Client: The target is the sulfur carrier protein ThiS from Pseudomonadota: MLIYVNGHTRTVPADCSVESLLQELGMAGQRVAVEVNQTVVPRGEHGRTRLEPDDRVEVIRAIGGG

The starting nanobody, numbered sequentially along its chain, is: QVQLVESGGGSAQPGGSLRLSCAVSGSTSNIPRMGWFRQAPGKQRELVARIERSGDGPNYADSVKGRFTISRDNGWNTVYLQSNSLKPEDSAVYYCNVSEVIDPTDGIERYWGQGTQVTVSS

Here is the predicted structure of the unmutated complex.
């Protein structure tokens, strides 16, 4: 299915989770902000949040070791 | 509060150049993403160029690739847009934007400048 990640089209498997997307982007285990269709997806929900066709995903790596 | 101040806008002839600057001040400690957007009358605001601290290269709208260059100072307190080979269709209000990741939600907070007019005569 096609989705948008940071404004660019990306083909992902059907039933792709936010967690799986982050792994494909090389961001697994990193602190990131994720919004799907302008709605925040908290870190604890990455594994259970499923993406749908034409979803708009924004991902930003946080700065600082916190 | 975060404040953004754009400068460098004005009038240009087709084929001319302008260098836009955006100074970022305020109490934000880390800014992972900065960019330039523009809005022409009767149109929606559109991304022009974006730069991220993560090491990924700059992103450009297709309409400006090869003509515009985004850059920043070493301290990430100023972002620049070098706008070359200007066309009448580049005429718009240009907005500086920064994005911050906020605790505890890991949400994205977006800050905008007041805008600077760029006018390219036909």
């Amino acid at each position: 299915m096609l989705i948008y990640v940071n404004g660019h089209t990306r083909t992902v498997p059907a039933d792709c989770s936010v967690e799986s997307l982050l792994q494909e982007l090389g961001m697994a285990g990193q602190r990131v902000a994720v919004e799907v269709n302008q709605t925040v997806v908290p870190r604890g929900e990455h594994g259970r949040t499923r993406l749908e066709p034409d979803d708009r995903v924004e991902v930003i790596r946080a700065i600082g070791g916190g | 509060q975060v404040q953004l101040v754009e400068s460098g806008g004005g009038s240009a002839q087709p084929g001319g150049s302008l260098r836009l600057s955006c100074a970022v001040s305020g109490s934000t400690s880390n800014i992972p993403r900065m960019g330039w957007f523009r809005q022409a009358p009767g149109k929606q605001r559109e991304l022009v160029a974006r730069i991220e601290r993560s090491g990924d290269g700059p992103n450009y709208a297709d309409s400006v690739k090869g003509r515009f260059t985004i850059s920043r100072d070493n301290g990430w307190n100023t972002v620049y847009l070098q706008s070359n080979s200007l066309k009448p269709e580049d005429s718009a209000v240009y907005y500086c934007n920064v994005s911050e990741v906020i605790d505890p939600t890991d949400g994205i907070e977006r800050y905008w400048g007041q805008g600077t007019q760029v006018t390219v005569s036909s």

Consultant: All structures and outcomes here are computed predictions, untested by experiment.

Client: Would R33K/S54Y be considered an affinity-maturing change?

Consultant: No, it erodes predicted affinity. The binder's R33 forms a salt bridge with target E58, hydrogen-bonds to N6 and the V59 backbone, and rests on I60. Binder S54 hydrogen-bonds to target R61. The variant cannot be placed reliably; lysine may lack arginine's capacity for such a network, though either swap could be responsible.

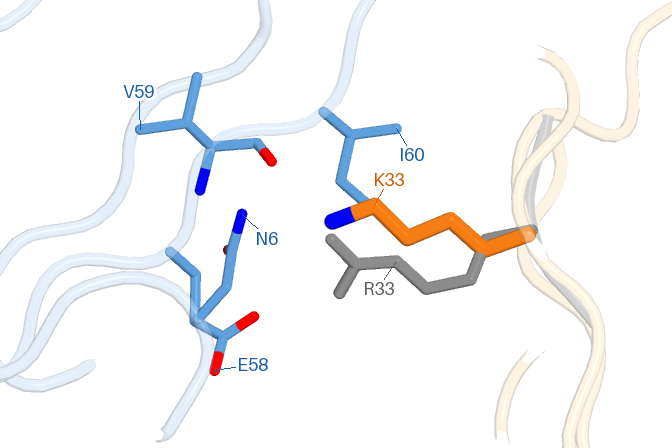
R33K overlaid on the earlier pose, with the old side chain gray, the new one orange, and target N6, E58, V59 and I60 blue. Dashes in these pictures mark polar contacts in a single prediction; the description keeps to bonds found in a majority of the models.

Client: How does binding shift, if at all, with N30S/P32A/E52H/R110Y?

Consultant: It shifts upward in the prediction, making this the current lead. Binder E52 had no stable partner, whereas H52 hydrogen-bonds to target E58 and lies against N6 and I60, plausibly relieving repulsion between acids. Binder Y110 replaces a salt bridge to target E35 with a hydrogen bond and meets V40. The pose moves, and binder R33 gains a bridge to target E35. In CDR1, A32 makes less contact than proline did and S30 stays peripheral. No single swap can take the credit.

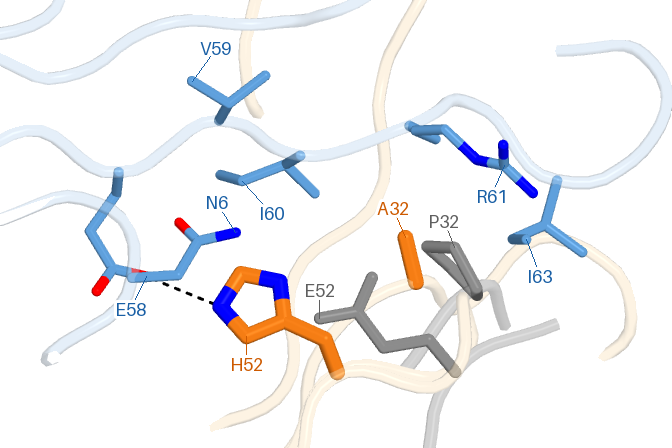
P32A/E52H with target N6, E58, I60 and I63.

Client: If the current lead acquires I31L/G107F, which way would binding move?

Consultant: Sharply downward, the predictions suggest. Binder I31 only grazes target I63, as binder G107 does target A33, and the variant has no dependable pose. Such light contacts explain little, though CDR3 may need glycine's flexibility.

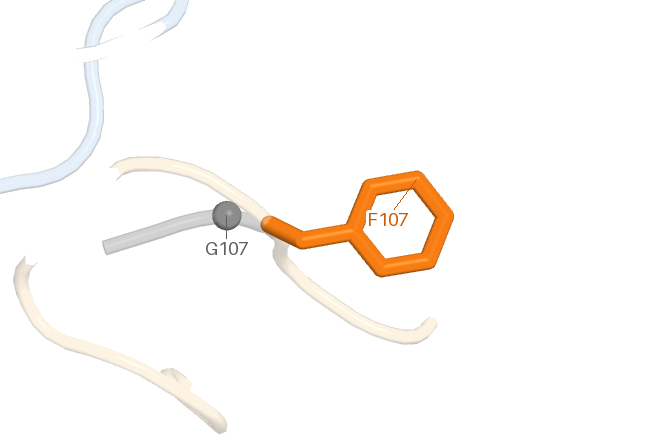
G107F overlaid on the earlier pose, with no target residue near enough to draw.

Client: Would R53Y/V101T mature affinity?

Consultant: No, predicted affinity erodes badly. Binder R53 leans on target I63, while binder V101 sits against target A33, I60 and A62. No convincing placement emerges afterward. Threonine's hydroxyl may suit that nonpolar patch poorly, but the swaps are not separated.

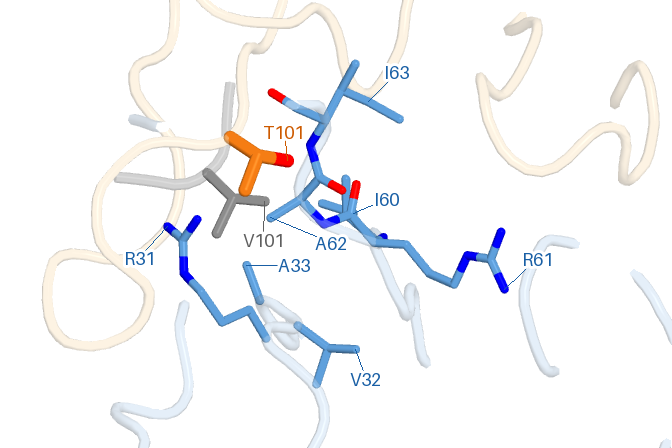
V101T overlaid on the earlier pose, near target A33, I60 and A62.

Client: Can you tell me how binding shifts with T28I/D103V/P104R?

Consultant: It is predicted to shift downward. In CDR3, V103 trades aspartate's salt bridge with target R31 for packing and a backbone hydrogen bond, while R104 brushes that same arginine. Removing a negative charge and adding a positive one there may be unfavorable. Binder position 28 stays unengaged.

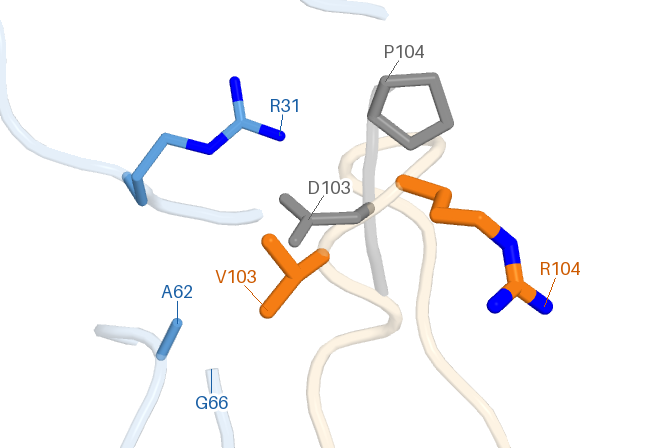
D103V/P104R with target R31, A62 and G66.

Client: Suppose the current lead takes P104R/D106G. Where does binding go?

Consultant: Upward, by the prediction, and both swaps carry forward. Binder D106 gives up salt bridges to target R31 and R43, yet binder R104 and D103 gain backbone hydrogen bonds to R43. The new glycine skims target V32 to V34 and V40 to R43, so dropping the side chain may let the loop settle closer.

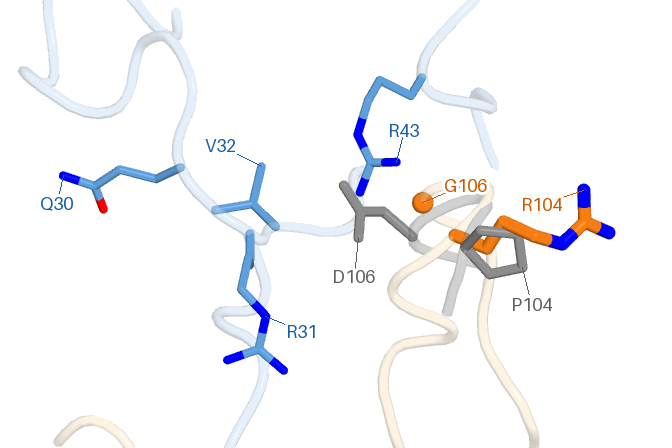
P104R/D106G with target R31, V32 and R43.

Client: Would H52D/D103V/R104D count as affinity-maturing?

Consultant: No, modelled affinity falls steeply. Binder D52 loses histidine's contacts with target E58 and I60, consistent with acids repelling. Binder V103 loses the bridge to target R31, and binder D104 scarcely reaches target R43. The bridge from binder R33 to target E35 also disappears.

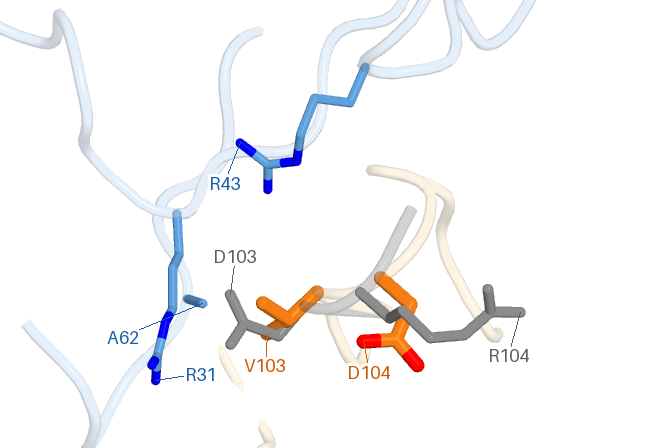
D103V/R104D with target R31, R43 and A62.

Client: What shift, if any, comes with S30T/V101A/R104F/I108L?

Consultant: A large downward one is predicted. In the current lead, V101 and I108 together cover target A33, E35, V40, I60 and A62, while binder R104 bonds to target R43 and binder S30 is marginal. The variant's pose is uncertain; shrinking one nonpolar side chain and reshaping another may spoil the fit.

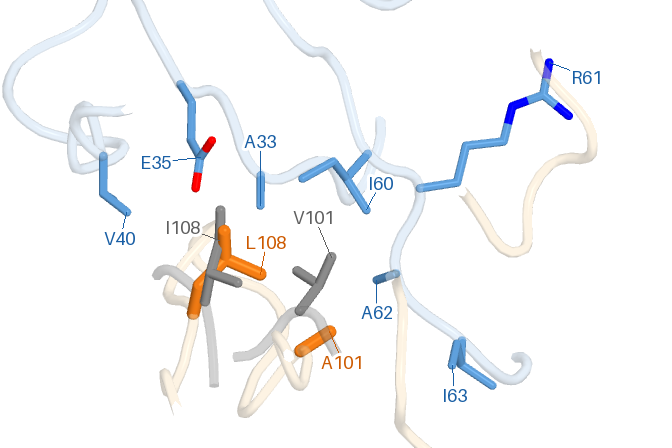
V101A/I108L with target A33, E35, V40, I60 and A62.

Client: If the current lead gains S54A/D103V, which direction does binding take?

Consultant: Upward is the expectation, and this becomes the current lead. Binder A54 rests on target R61 as serine did. Binder V103 loses the salt bridge to target R31 but keeps the packing there and the backbone bond to R43. The contacts show no clear reason for the gain. D103V also appears in two losing rounds, so its context probably matters.

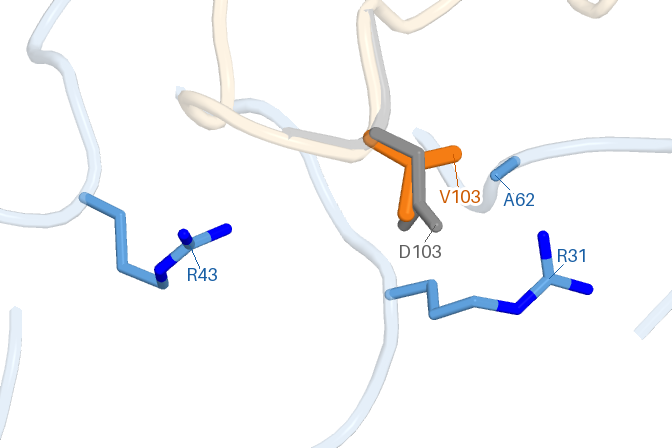
D103V with target R31, R43 and A62.

Client: Is G107N/I108D an affinity-maturing change?

Consultant: No, it greatly erodes computed affinity. Binder G107 lightly touches target A33 and V40, and binder I108 lies across those plus E35 and I60. No reliable pose remains. Aspartate would remove nonpolar packing and put an acid beside target E35, a plausible double penalty.

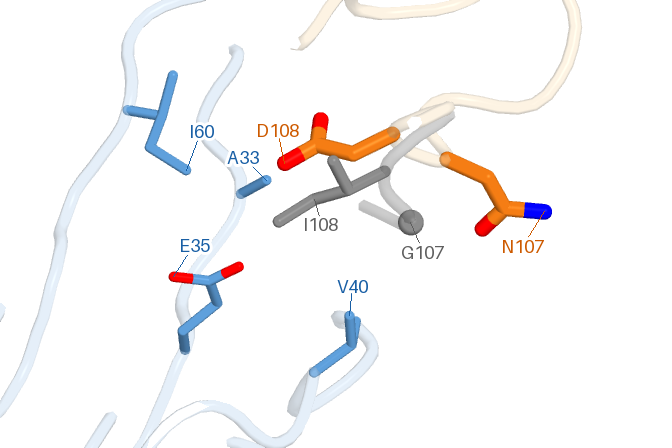
G107N/I108D overlaid on the earlier pose, with target A33, E35, V40 and I60.

Client: How does binding respond to V101L/G106D?

Consultant: It shifts far downward in the model. Binder L101 reaches target R61 but leaves I60. Binder D106 regains its salt bridge to target R43, yet binder V103 and R104 lose their backbone bonds to that residue. Close seating of the loop seems to matter more than the charge pair.

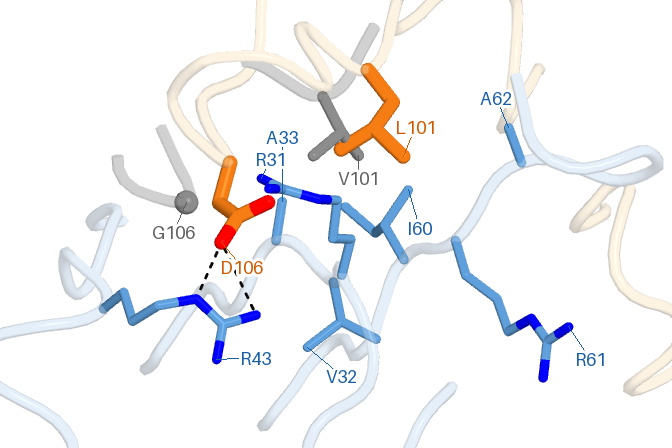
V101L/G106D with target V32, A33, R43, I60 and R61.

Client: Suppose we add G55D/G57W. Which way would binding move?

Consultant: Probably nowhere; the prediction is about flat, so the current lead stands. Neither glycine had a steady partner, nor does binder D55, but binder W57 packs against and hydrogen-bonds to target H8. Binder R50 gains a bridge to target E35, perhaps offset by binder N59 losing its bond to the target's N6 backbone.

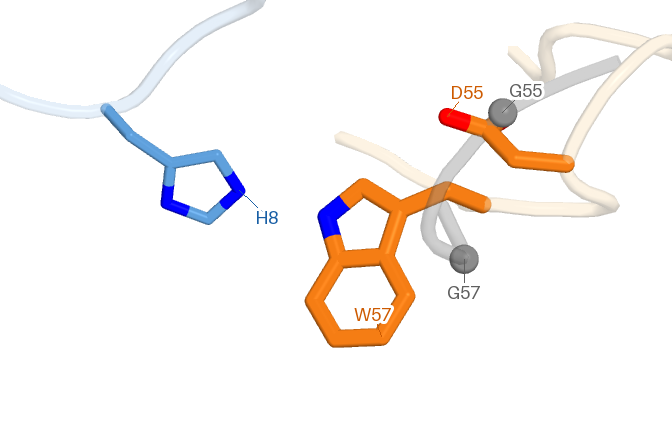
G55D/G57W with target H8.

Client: Would I31L/V101G/V103S/G107L mature affinity?

Consultant: No, expected affinity drops heavily. The variant cannot be positioned with confidence. It removes the binder valines that rest on target A33, I60, A62 and R31, which may explain the loss, although the lightly engaged binder I31 and G107 change too.

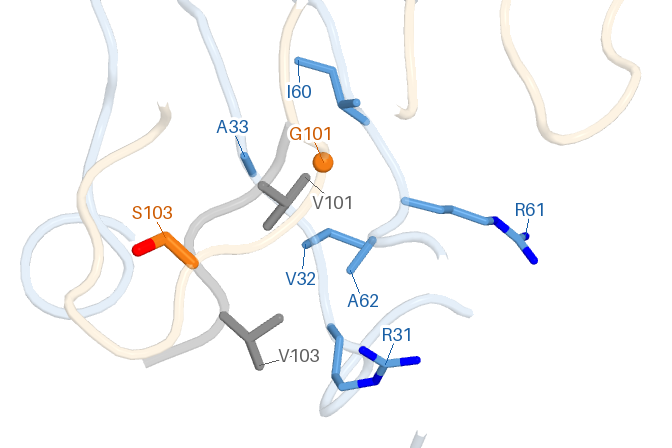
V101G/V103S overlaid on the earlier pose, with target R31, A33, I60 and A62.

Client: Does binding shift with A32L/N59H/G106A?

Consultant: It shifts strongly downward in the prediction. Binder A32 sits just off target I60, R61 and I63, and binder G106 skims the surface around target V32 and R43, so larger residues may crowd either site. Binder N59, which bonds to target N6, is also replaced. Without a trustworthy pose, the cause stays open.

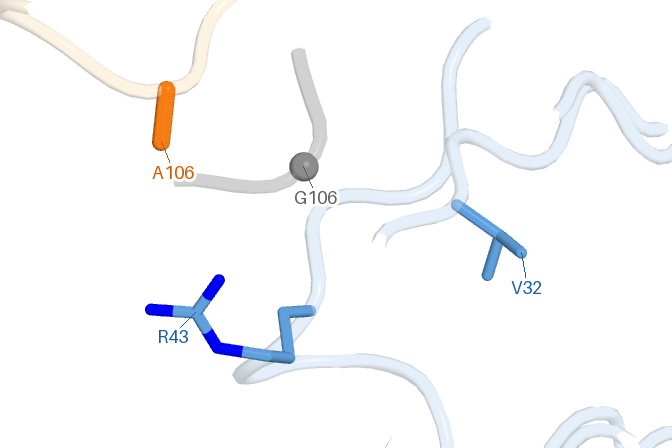
G106A overlaid on the earlier pose, with target V32 and R43.

Client: If the current lead acquires G55D/G57W/P58A, where would binding move?

Consultant: Upward, as modelled, and all three swaps are kept. Binder W57 now lies against target N6, G7 and E58 and hydrogen-bonds to the N6 backbone. Binder N59 switches its bond to target E58 and binder R50 bridges to target E35, though binder I108 leaves target I60. Neither D55 nor A58 of the binder makes steady contact. Only P58A distinguishes this from the flat G55D/G57W round, so removing proline may free the loop to reposition the tryptophan.

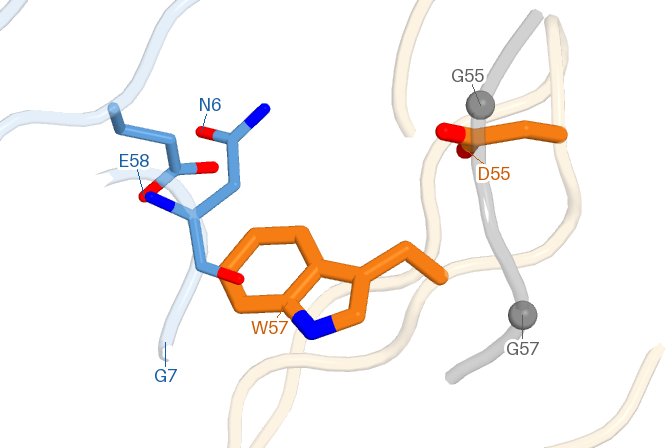
G55D/G57W with target N6, G7 and E58.

Client: Would S30Q/R50K/H52V be affinity-maturing?

Consultant: No, predicted affinity erodes severely. Binder Q30 loses serine's hydrogen bond to the target's G66 backbone. Binder K50 bridges only to target E58, where arginine also reached E35. Binder V52 gives up histidine's hydrogen bond to target E58 and its packing on I60, and binder N59 also releases E58. Thinning this polar network probably contributes.

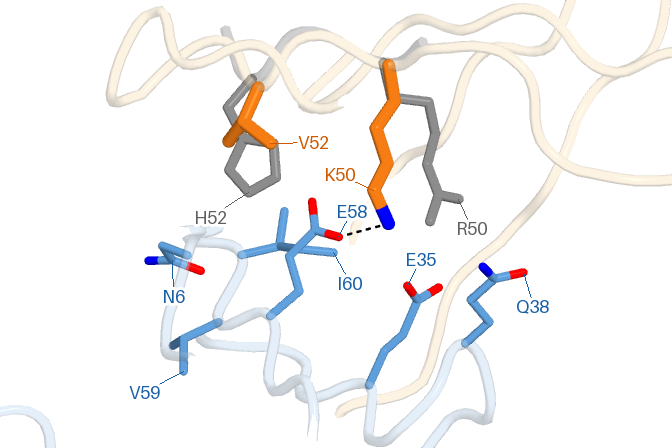
R50K/H52V with target E35, E58 and I60.

Client: Which design is best overall?

Consultant: The one carrying N30S/P32A/E52H/S54A/G55D/G57W/P58A/D103V/P104R/D106G/R110Y is predicted to be far better than the start, with a confidently modelled interface. Its sequence is: QVQLVESGGGSAQPGGSLRLSCAVSGSTSSIARMGWFRQAPGKQRELVARIHRADDWANYADSVKGRFTISRDNGWNTVYLQSNSLKPEDSAVYYCNVSEVIVRTGGIEYYWGQGTQVTVSS

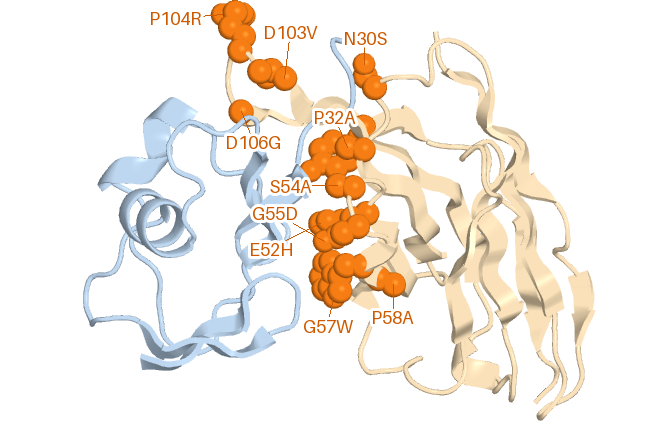
The final complex, with the target pale blue, the binder pale orange and side chains that differ from the start as orange spheres.

Client: What does this target want from a binder?

Consultant: The predictions favor positive charges and hydrogen-bond donors facing target E35 and E58, supplied by binder R33, R50, H52, N59 and Y110. They favor snug nonpolar residues, binder V101 and I108, over target A33, V40, I60 and A62. Around these, binder W57 covers target N6 and G7 when accompanied by A58, while binder R53 and A54 rest on target I63 and R61.

In CDR3, they favor glycines at 106 and 107, with binder residues 103 to 105 making backbone hydrogen bonds to target R43. They disfavor acids at binder 52 and 108, lysine at 33 or 50, a resized or polar residue at 101, and added bulk at 106 or 107. Because the swaps come in groups, these preferences for individual positions remain inferences.